Student: A tryptophan stands out at this site, amid a phenylalanine and several basic side chains. The target is serine/threonine protein phosphatase 1 from Alphaproteobacteria: MFAKLFRSRPSAQAEPSGSIPDGQRIYAIGDIHGRLDLLQDLLARIAADEAGRTAADTQLIFLGDLIDRGPESAQTVEFLRQLALERPKDRTRFLAGNHEEVFLSSLDGDEKTLRFFTKIGGRETILSYGFTEAEYDALDYPELSAELQERVPAEHRAFLADFEDMIIIGDYAFVHAGIRPGEALSRQQGKDLRWIRSEFIEHRGALEKIIVHGHTITEAVEMTAHRIGLDTGAYASGRLTAMGFESNRRWVIDTAD

The starting design is a 63-residue minibinder: MELTPEQRRKAIEKYLEENKDVPISTILEKLEDYMIPIDYDTIYSFLLKNGLDVDDFIENLKD

Folding the sequences together gives this model.
Amino acid sequence: MFAKLFRSRPSAQAEPSGSIPDGQRIYAIGDIHGRLDLLQDLLARIAADEAGRTAADTQLIFLGDLIDRGPESAQTVEFLRQLALERPKDRTRFLAGNHEEVFLSSLDGDEKTLRFFTKIGGRETILSYGFTEAEYDALDYPELSAELQERVPAEHRAFLADFEDMIIIGDYAFVHAGIRPGEALSRQQGKDLRWIRSEFIEHRGALEKIIVHGHTITEAVEMTAHRIGLDTGAYASGRLTAMGFESNRRWVIDTAD
Amino acid sequence: MELTPEQRRKAIEKYLEENKDVPISTILEKLEDYMIPIDYDTIYSFLLKNGLDVDDFIENLKD
């Protein structure tokens, strides 16, 4: 029964037919979930890829979900915060994921949201901010909330809070989760942009832009005429995936060897 | 055999679709009884999709 239950729908292998403006290049990166080791490997591969190409105005776009599940969430946040400061202004951009939404709400002192956070892989994020397992196990939620607010740097909160909801470049829109079909991109709600699944994933009609997204895990990059899914489940699979964009071309770079 | 994240998501979505009228607390108990690793993100997204009360879901979470 597993084969029937998990058989992917052969919906479309048609490539999207889109472009970005001449002279620009984009590398979009899928959900990282605290795998700093994979992120550093992938960025080295991206740098090598770019070195072999004609010079362009290059942007990195992170599709969100930097934290949770994996072991190095705080370290991933700090690494990317520094990377953004080191690169030219506005050339390292971040989309807010649902995991960042829940983390920020937890840091505002919402204990119920903190409970939910721990269920979606947030235990690993909390430990990465310097809690021992013994501390984590011993604290109740009010105590954990107060300690977490003390240990997460203000710079991390500010960095995460500044993430974008949607980035439009040429024929593409970059979002964390997807968009609600039937709504204009200008009217999309933030909750949909960070949480949508089947309404978007199973949609089979033309969209205003080709949507580049993470959030919904597939074993390999999933492409249709209208969307490109880049979440290859790095925290479990070891495969962290990026897609390069230039003119009307696209190519995959990943950590799978 | 351990399910991949994609397999787990699809299994949870299928179970939720088949049990739309069952209270969420009952669903959580049954998932735990069946030893299915609970995918709380997927449950949250399903509740949003169906206009169901996500605050009630969060309030019914157990330690």

How do they meet?

Tutor: The binder's third helix lies against that tryptophan, Trp195. Its fourth helix and tail cover the target's Phe116, while its first helix rests near the target's Ile217. All structures here come from modelling, and every effect on binding is predicted from them rather than measured. Each step is compared with the parent sequence, the best design so far.

Student: Is the Asp41Glu variant a stronger binder than the starting design?

Tutor: Yes, it is predicted to be stronger, and it becomes the parent sequence. In the third helix, Asp41 forms a salt bridge with the target's Arg69, hydrogen-bonds to His99 and touches Ile120. Glutamate keeps Arg69 and His99, leaves Ile120, and adds a bridge to Arg197 and a hydrogen bond to Asn98. This richer polar network seems to outweigh approaching the target's acidic Asp65.

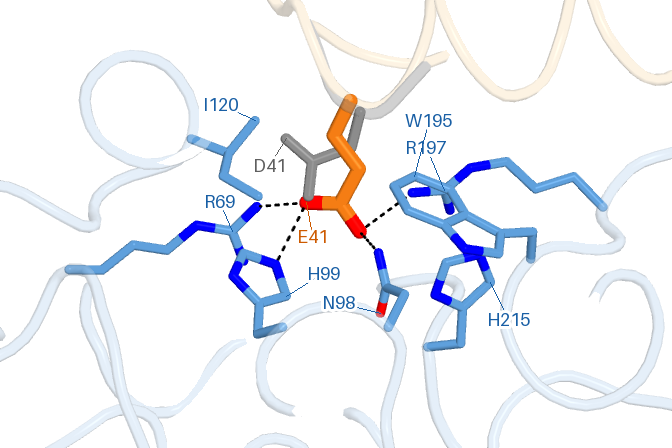
Asp41Glu, with the old side chain gray, the new one orange, and target residues including Arg69, Asn98, His99 and Arg197 blue. Dashes in these pictures mark polar contacts in a single prediction; the text counts only contacts that most of the models share.

Student: How does Glu41Asp with Glu59Leu change affinity for the target?

Tutor: The pair is predicted to lower it, so Glu41 stays. Aspartate bridges both target arginines here but misses Asn98. In the fourth helix, Leu59 gives up glutamate's salt bridge to the target's Lys112, which pairs with the binder's Asp55 instead. Undoing the earlier gain probably hurts, while leucine's share is unclear.

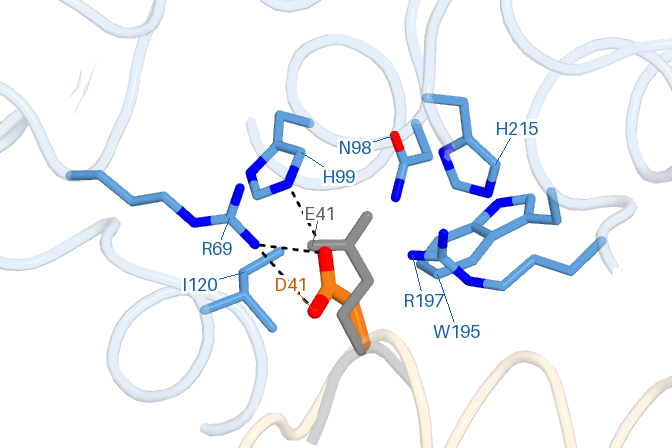
Glu41Asp beside the target's Arg69, Asn98, His99 and Arg197.

Student: How do Lys49Gln and Asn50His alter the way the binder recognises the target?

Tutor: Predicted recognition improves, and both join the parent sequence. In the third helix, position 49 trades contacts with the target's Ser198 and Glu199 for packing against Ile196, while position 50 has no lasting contact either way. The binder's Arg9 and Glu13 also gain hydrogen bonds to Ser198, though other first-helix contacts go. Neither mutation can be credited alone.

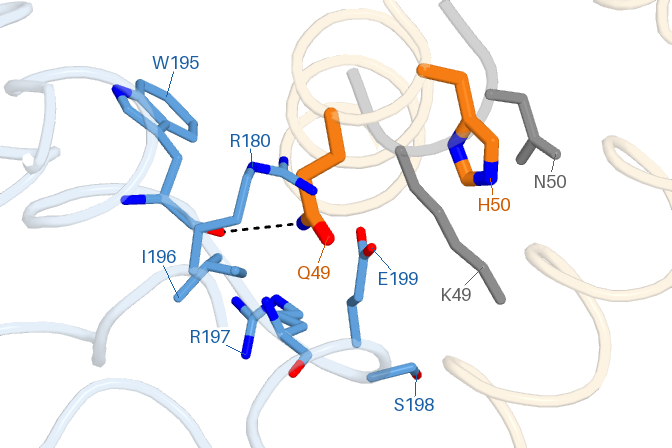
Lys49Gln and Asn50His with the target's Ile196, Ser198 and Glu199.

Student: Does Glu41Tyr with Leu48Phe make a stronger binder than the parent sequence?

Tutor: No, a far weaker one in the model. Tyr41 hydrogen-bonds to the target's Arg69 but loses both salt bridges and the bonds to Asn98 and His99. Further along that helix, Phe48 keeps leucine's contacts with the target's Lys191 and Trp195 and adds Asp192. The broken polar network is a plausible cause, though either ring could contribute.

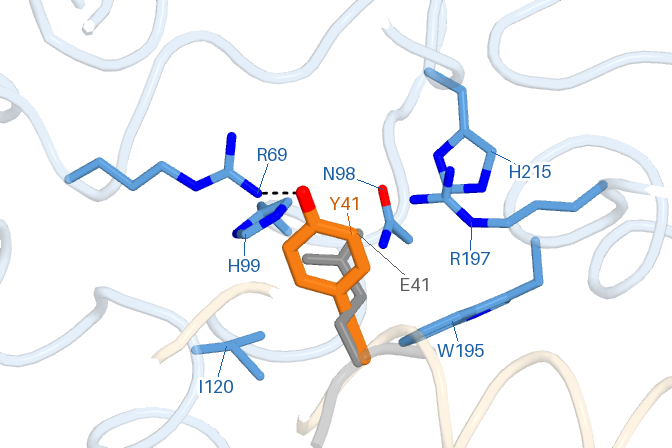
Glu41Tyr among the target's Arg69, His99, Ile120 and Arg197.

Student: What does Tyr44Trp do to affinity?

Tutor: Computed affinity falls sharply. Either ring sits against the target's Phe116 and Trp195, but with tryptophan the binder's Leu48 loses the target's Lys191, and its Ile58 loses Phe116. The larger ring on the third helix may disturb the surrounding fit.

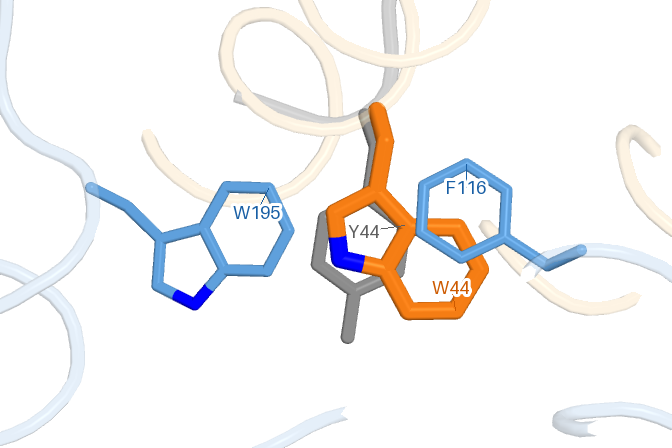
Tyr44Trp with the target's Phe116 and Trp195.

Student: How does Glu59Asp affect recognition?

Tutor: It is essentially unchanged in the prediction, so Glu59 stays. Aspartate no longer packs against the target's Lys112 but preserves the salt bridge, suggesting that either acid serves.

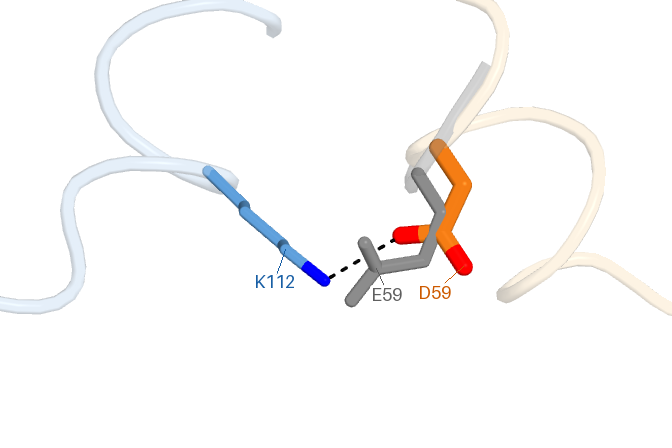
Glu59Asp beside the target's Lys112.

Student: Is Leu47Tyr a stronger binder than the parent sequence?

Tutor: No, it is predicted to be about equivalent and is not kept. Neither side chain at this third-helix position engages the target consistently, which may explain the tolerance.

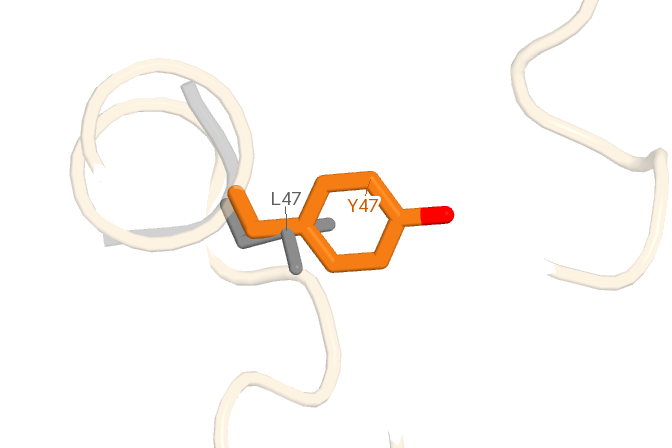
Leu47Tyr, with no target residue near enough to draw.

Student: How does Tyr40Trp change affinity?

Tutor: It is expected to lower it. Both rings lean from the third helix onto the target's Lys119. Elsewhere, the binder's Glu41 gains the target's Ile120 and its Arg9 loses Ser198, but these contacts do not clearly explain the decline.

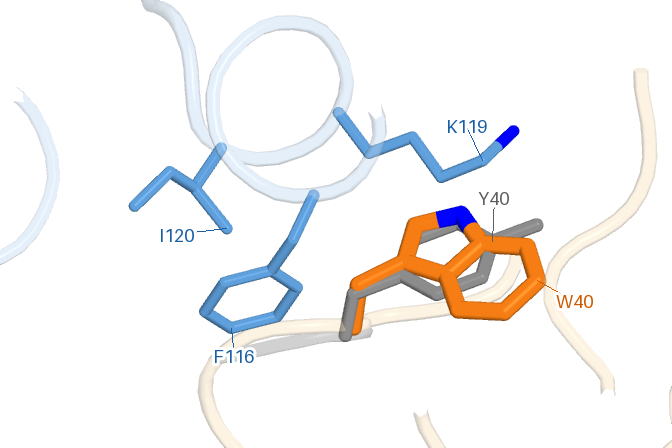
Tyr40Trp near the target's Phe116, Lys119 and Ile120.

Student: What happens to recognition with Arg9Leu?

Tutor: It worsens in the model. From the first helix, Arg9 lies against the target's Arg197 despite their like charges, and hydrogen-bonds to Ser198. Leucine only grazes Arg197. That hydrogen bond also vanishes in the neutral Glu59Asp and Leu47Tyr steps, so the lost packing may matter more.

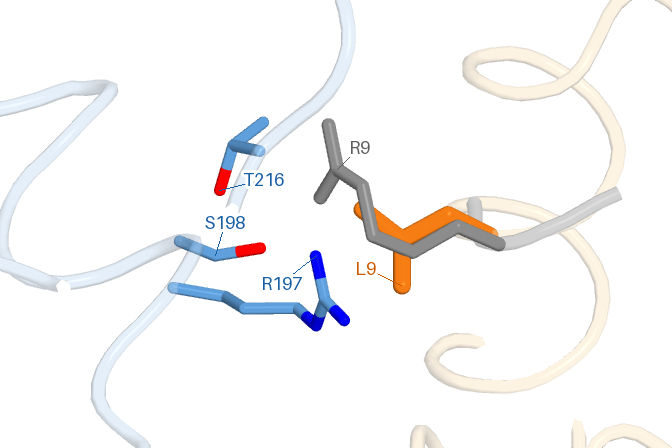
Arg9Leu with the target's Arg197, Ser198 and Thr216.

Student: Does Leu61Arg bind more strongly than the parent sequence?

Tutor: No, predicted binding is far weaker. In the binder's tail, Leu61 nestles against the target's Arg115, Phe116 and Lys119. Arginine holds none of them, the binder shifts, and its Lys62 and Asp63 lose their bonds to Lys119 and Arg115. A positive charge probably suits this greasy patch with basic edges poorly.

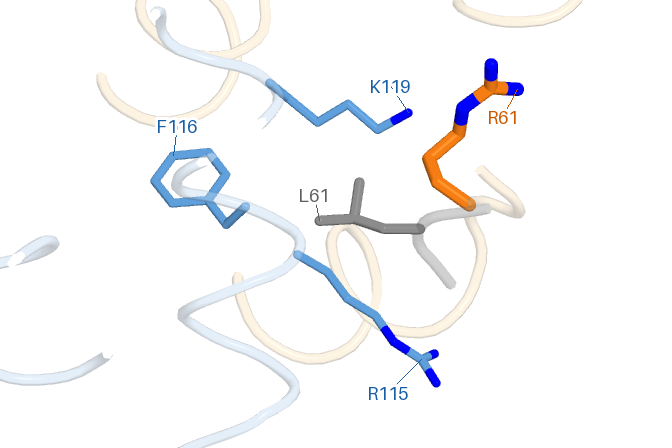
Leu61Arg with the target's Arg115, Phe116 and Lys119.

Student: How does Glu13Ala change affinity?

Tutor: Predicted affinity drops. Alanine cannot make glutamate's hydrogen bond to the target's Ser198, and the binder's Arg9 loses its bond there too. Glu13 may help hold the first helix against the target.

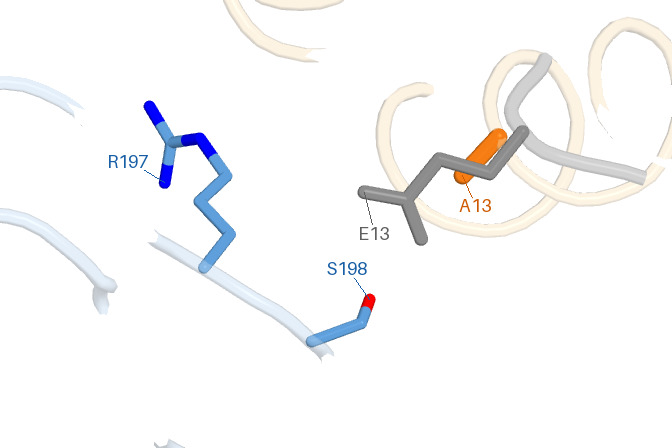
Glu13Ala near the target's Arg197 and Ser198.

Student: How does Leu61Glu alter recognition?

Tutor: Modelled recognition becomes much worse. Glutamate still touches the target's Phe116 and Lys119 but not Arg115, and the binder's Phe57 comes off Phe116. The first helix also loses its bonds to the target's Ser198, although the binder's Gln49 gains bonds to nearby target backbone. With both charges faring badly, position 61 appears to need hydrophobic packing.

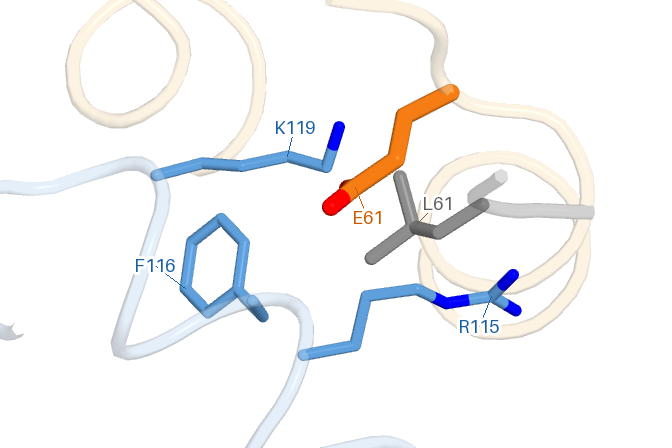
Leu61Glu with the target's Arg115, Phe116 and Lys119.

Student: Is the Tyr40Arg variant stronger than the parent sequence?

Tutor: No, it is computed to be far weaker. Arginine still touches the target's Lys119, but the binder's Phe57, Glu59 and Leu61 lose packing against Phe116, Lys112 and Arg115, respectively. Extra positive charge beside this basic target helix may unsettle the fit.

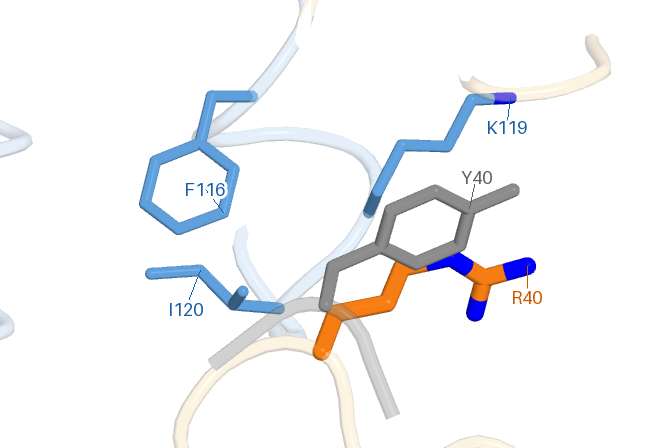
Tyr40Arg near the target's Phe116, Lys119 and Ile120.

Student: What does Thr42Ile do to affinity?

Tutor: It raises predicted affinity and joins the parent sequence. Threonine at this third-helix position has no stable target contact, and isoleucine merely brushes the target's Arg197. The binder's Arg9 moves from Arg197 to Thr216, and its Glu6 settles against Thr218. The benefit may be indirect, as the contacts offer no clear cause.

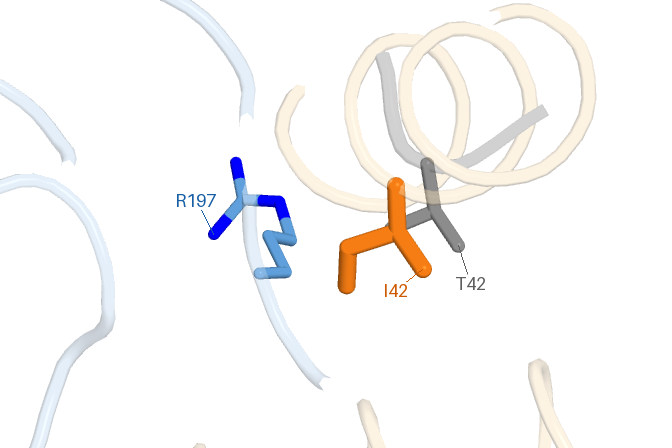
Thr42Ile beside the target's Arg197.

Student: How do Glu41Asn and Gln49Asn affect recognition?

Tutor: Predicted recognition stays about the same, and neither is kept. Asn41 gives up the salt bridges but hydrogen-bonds to the target's Asn98, His99 and Arg197. Asn49 stays against the target's Ile196, exchanging a bond to Arg197 for bonds to Arg180 and Trp195. Hydrogen bonding may suffice at position 41, unless Asn49 is compensating.

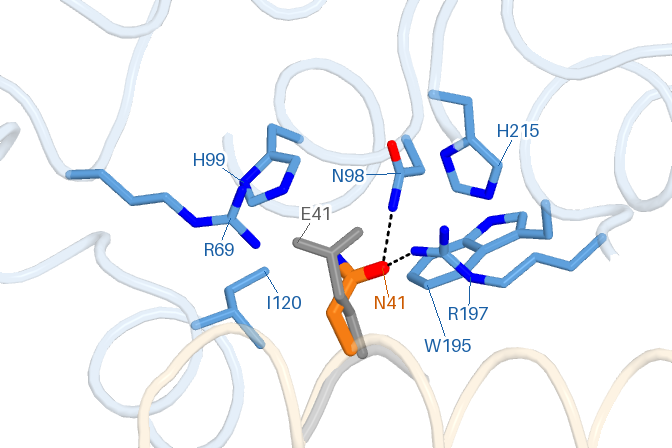
Glu41Asn among the target's Arg69, Asn98, His99 and Arg197.

Student: Does Glu41Trp with Ser45Tyr give a stronger binder?

Tutor: No, it is predicted to be much weaker. Trp41 packs broadly and bonds to the backbone of the target's Ile120, but loses glutamate's polar network. One turn along, Tyr45 rests on the target's Trp195 and Ile196, without serine's hydrogen bonds to Trp195 and Arg197. Bulk seems a poor substitute for those bonds, though the two effects cannot be separated.

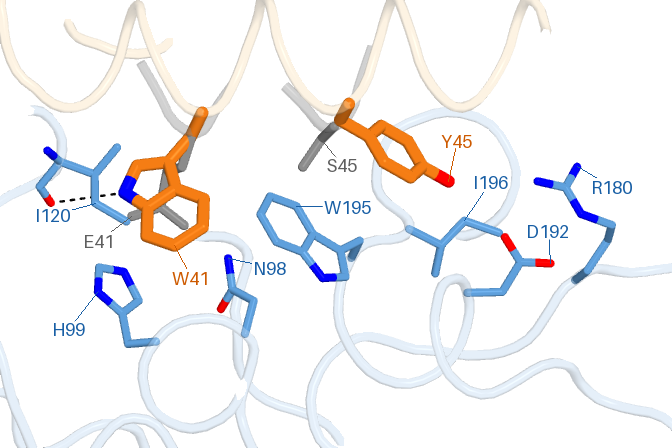
Glu41Trp and Ser45Tyr with the target's Asn98, His99, Ile120, Trp195 and Ile196.

Student: How do Glu13Trp and Glu41Leu change affinity?

Tutor: Together they are expected to lower it. Trp13 replaces a hydrogen bond to the target's Ser198 with packing against it and Arg197. Leu41 touches the target's His99, Ile120 and Trp195, but its side chain cannot form salt bridges or hydrogen bonds. Either loss of polar contact could be responsible.

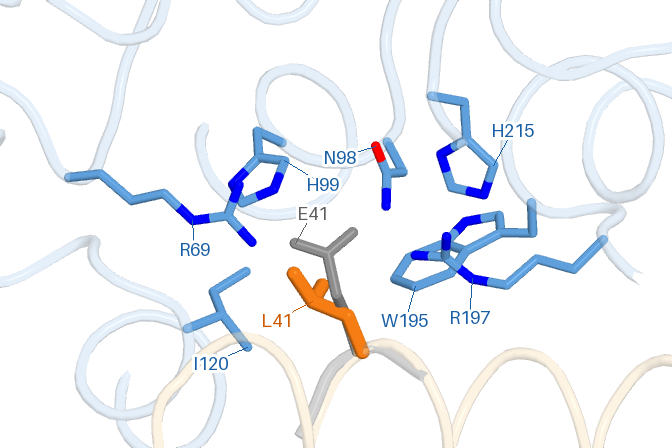
Glu41Leu among the target's His99, Ile120, Trp195 and Arg197.

Student: Which design is best overall?

Tutor: The one carrying Asp41Glu, Thr42Ile, Lys49Gln and Asn50His, which has a confidently modelled interface and is predicted to bind far better than the start: MELTPEQRRKAIEKYLEENKDVPISTILEKLEDYMIPIDYEIIYSFLLQHGLDVDDFIENLKD

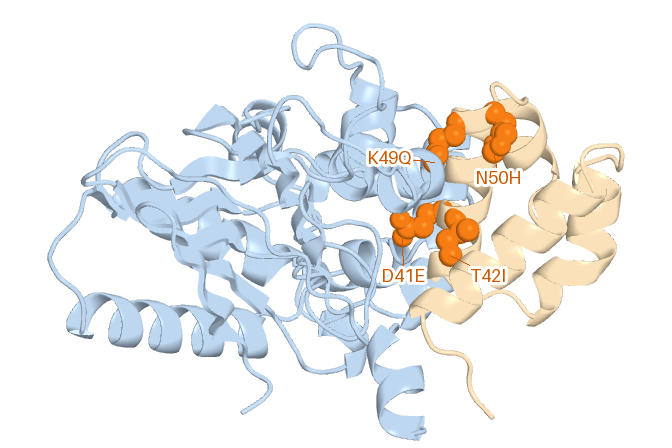
The final complex, with the target pale blue, the binder pale orange, and side chains that differ from the start as orange spheres.

Student: What does this target want from a binder?

Tutor: The predictions favor a polar side chain at binder position 41 that bonds to both Asn98 and His99 of the target. Glutamate does so while bridging Arg69 and Arg197, and asparagine is comparable when paired with Asn49. They also favor tyrosine at 44 against the target's Phe116 and Trp195, tyrosine at 40 against Lys119, and hydrophobic leucine at 61 on Phe116.

In the binder's first helix, the long polar Arg9 and Glu13 are preferred near the target's Ser198. The binder's Ile42 helps, as does the Gln49 and His50 pair, and either acid at 59 suits the target's Lys112. The binder's Ser45 and Leu48 contact Trp195, but their individual importance is unresolved.

The predictions argue against tryptophan at 40 or 44, arginine at 40, either charge at 61, and combinations that replace the polar network at 41 with hydrophobic or aromatic bulk.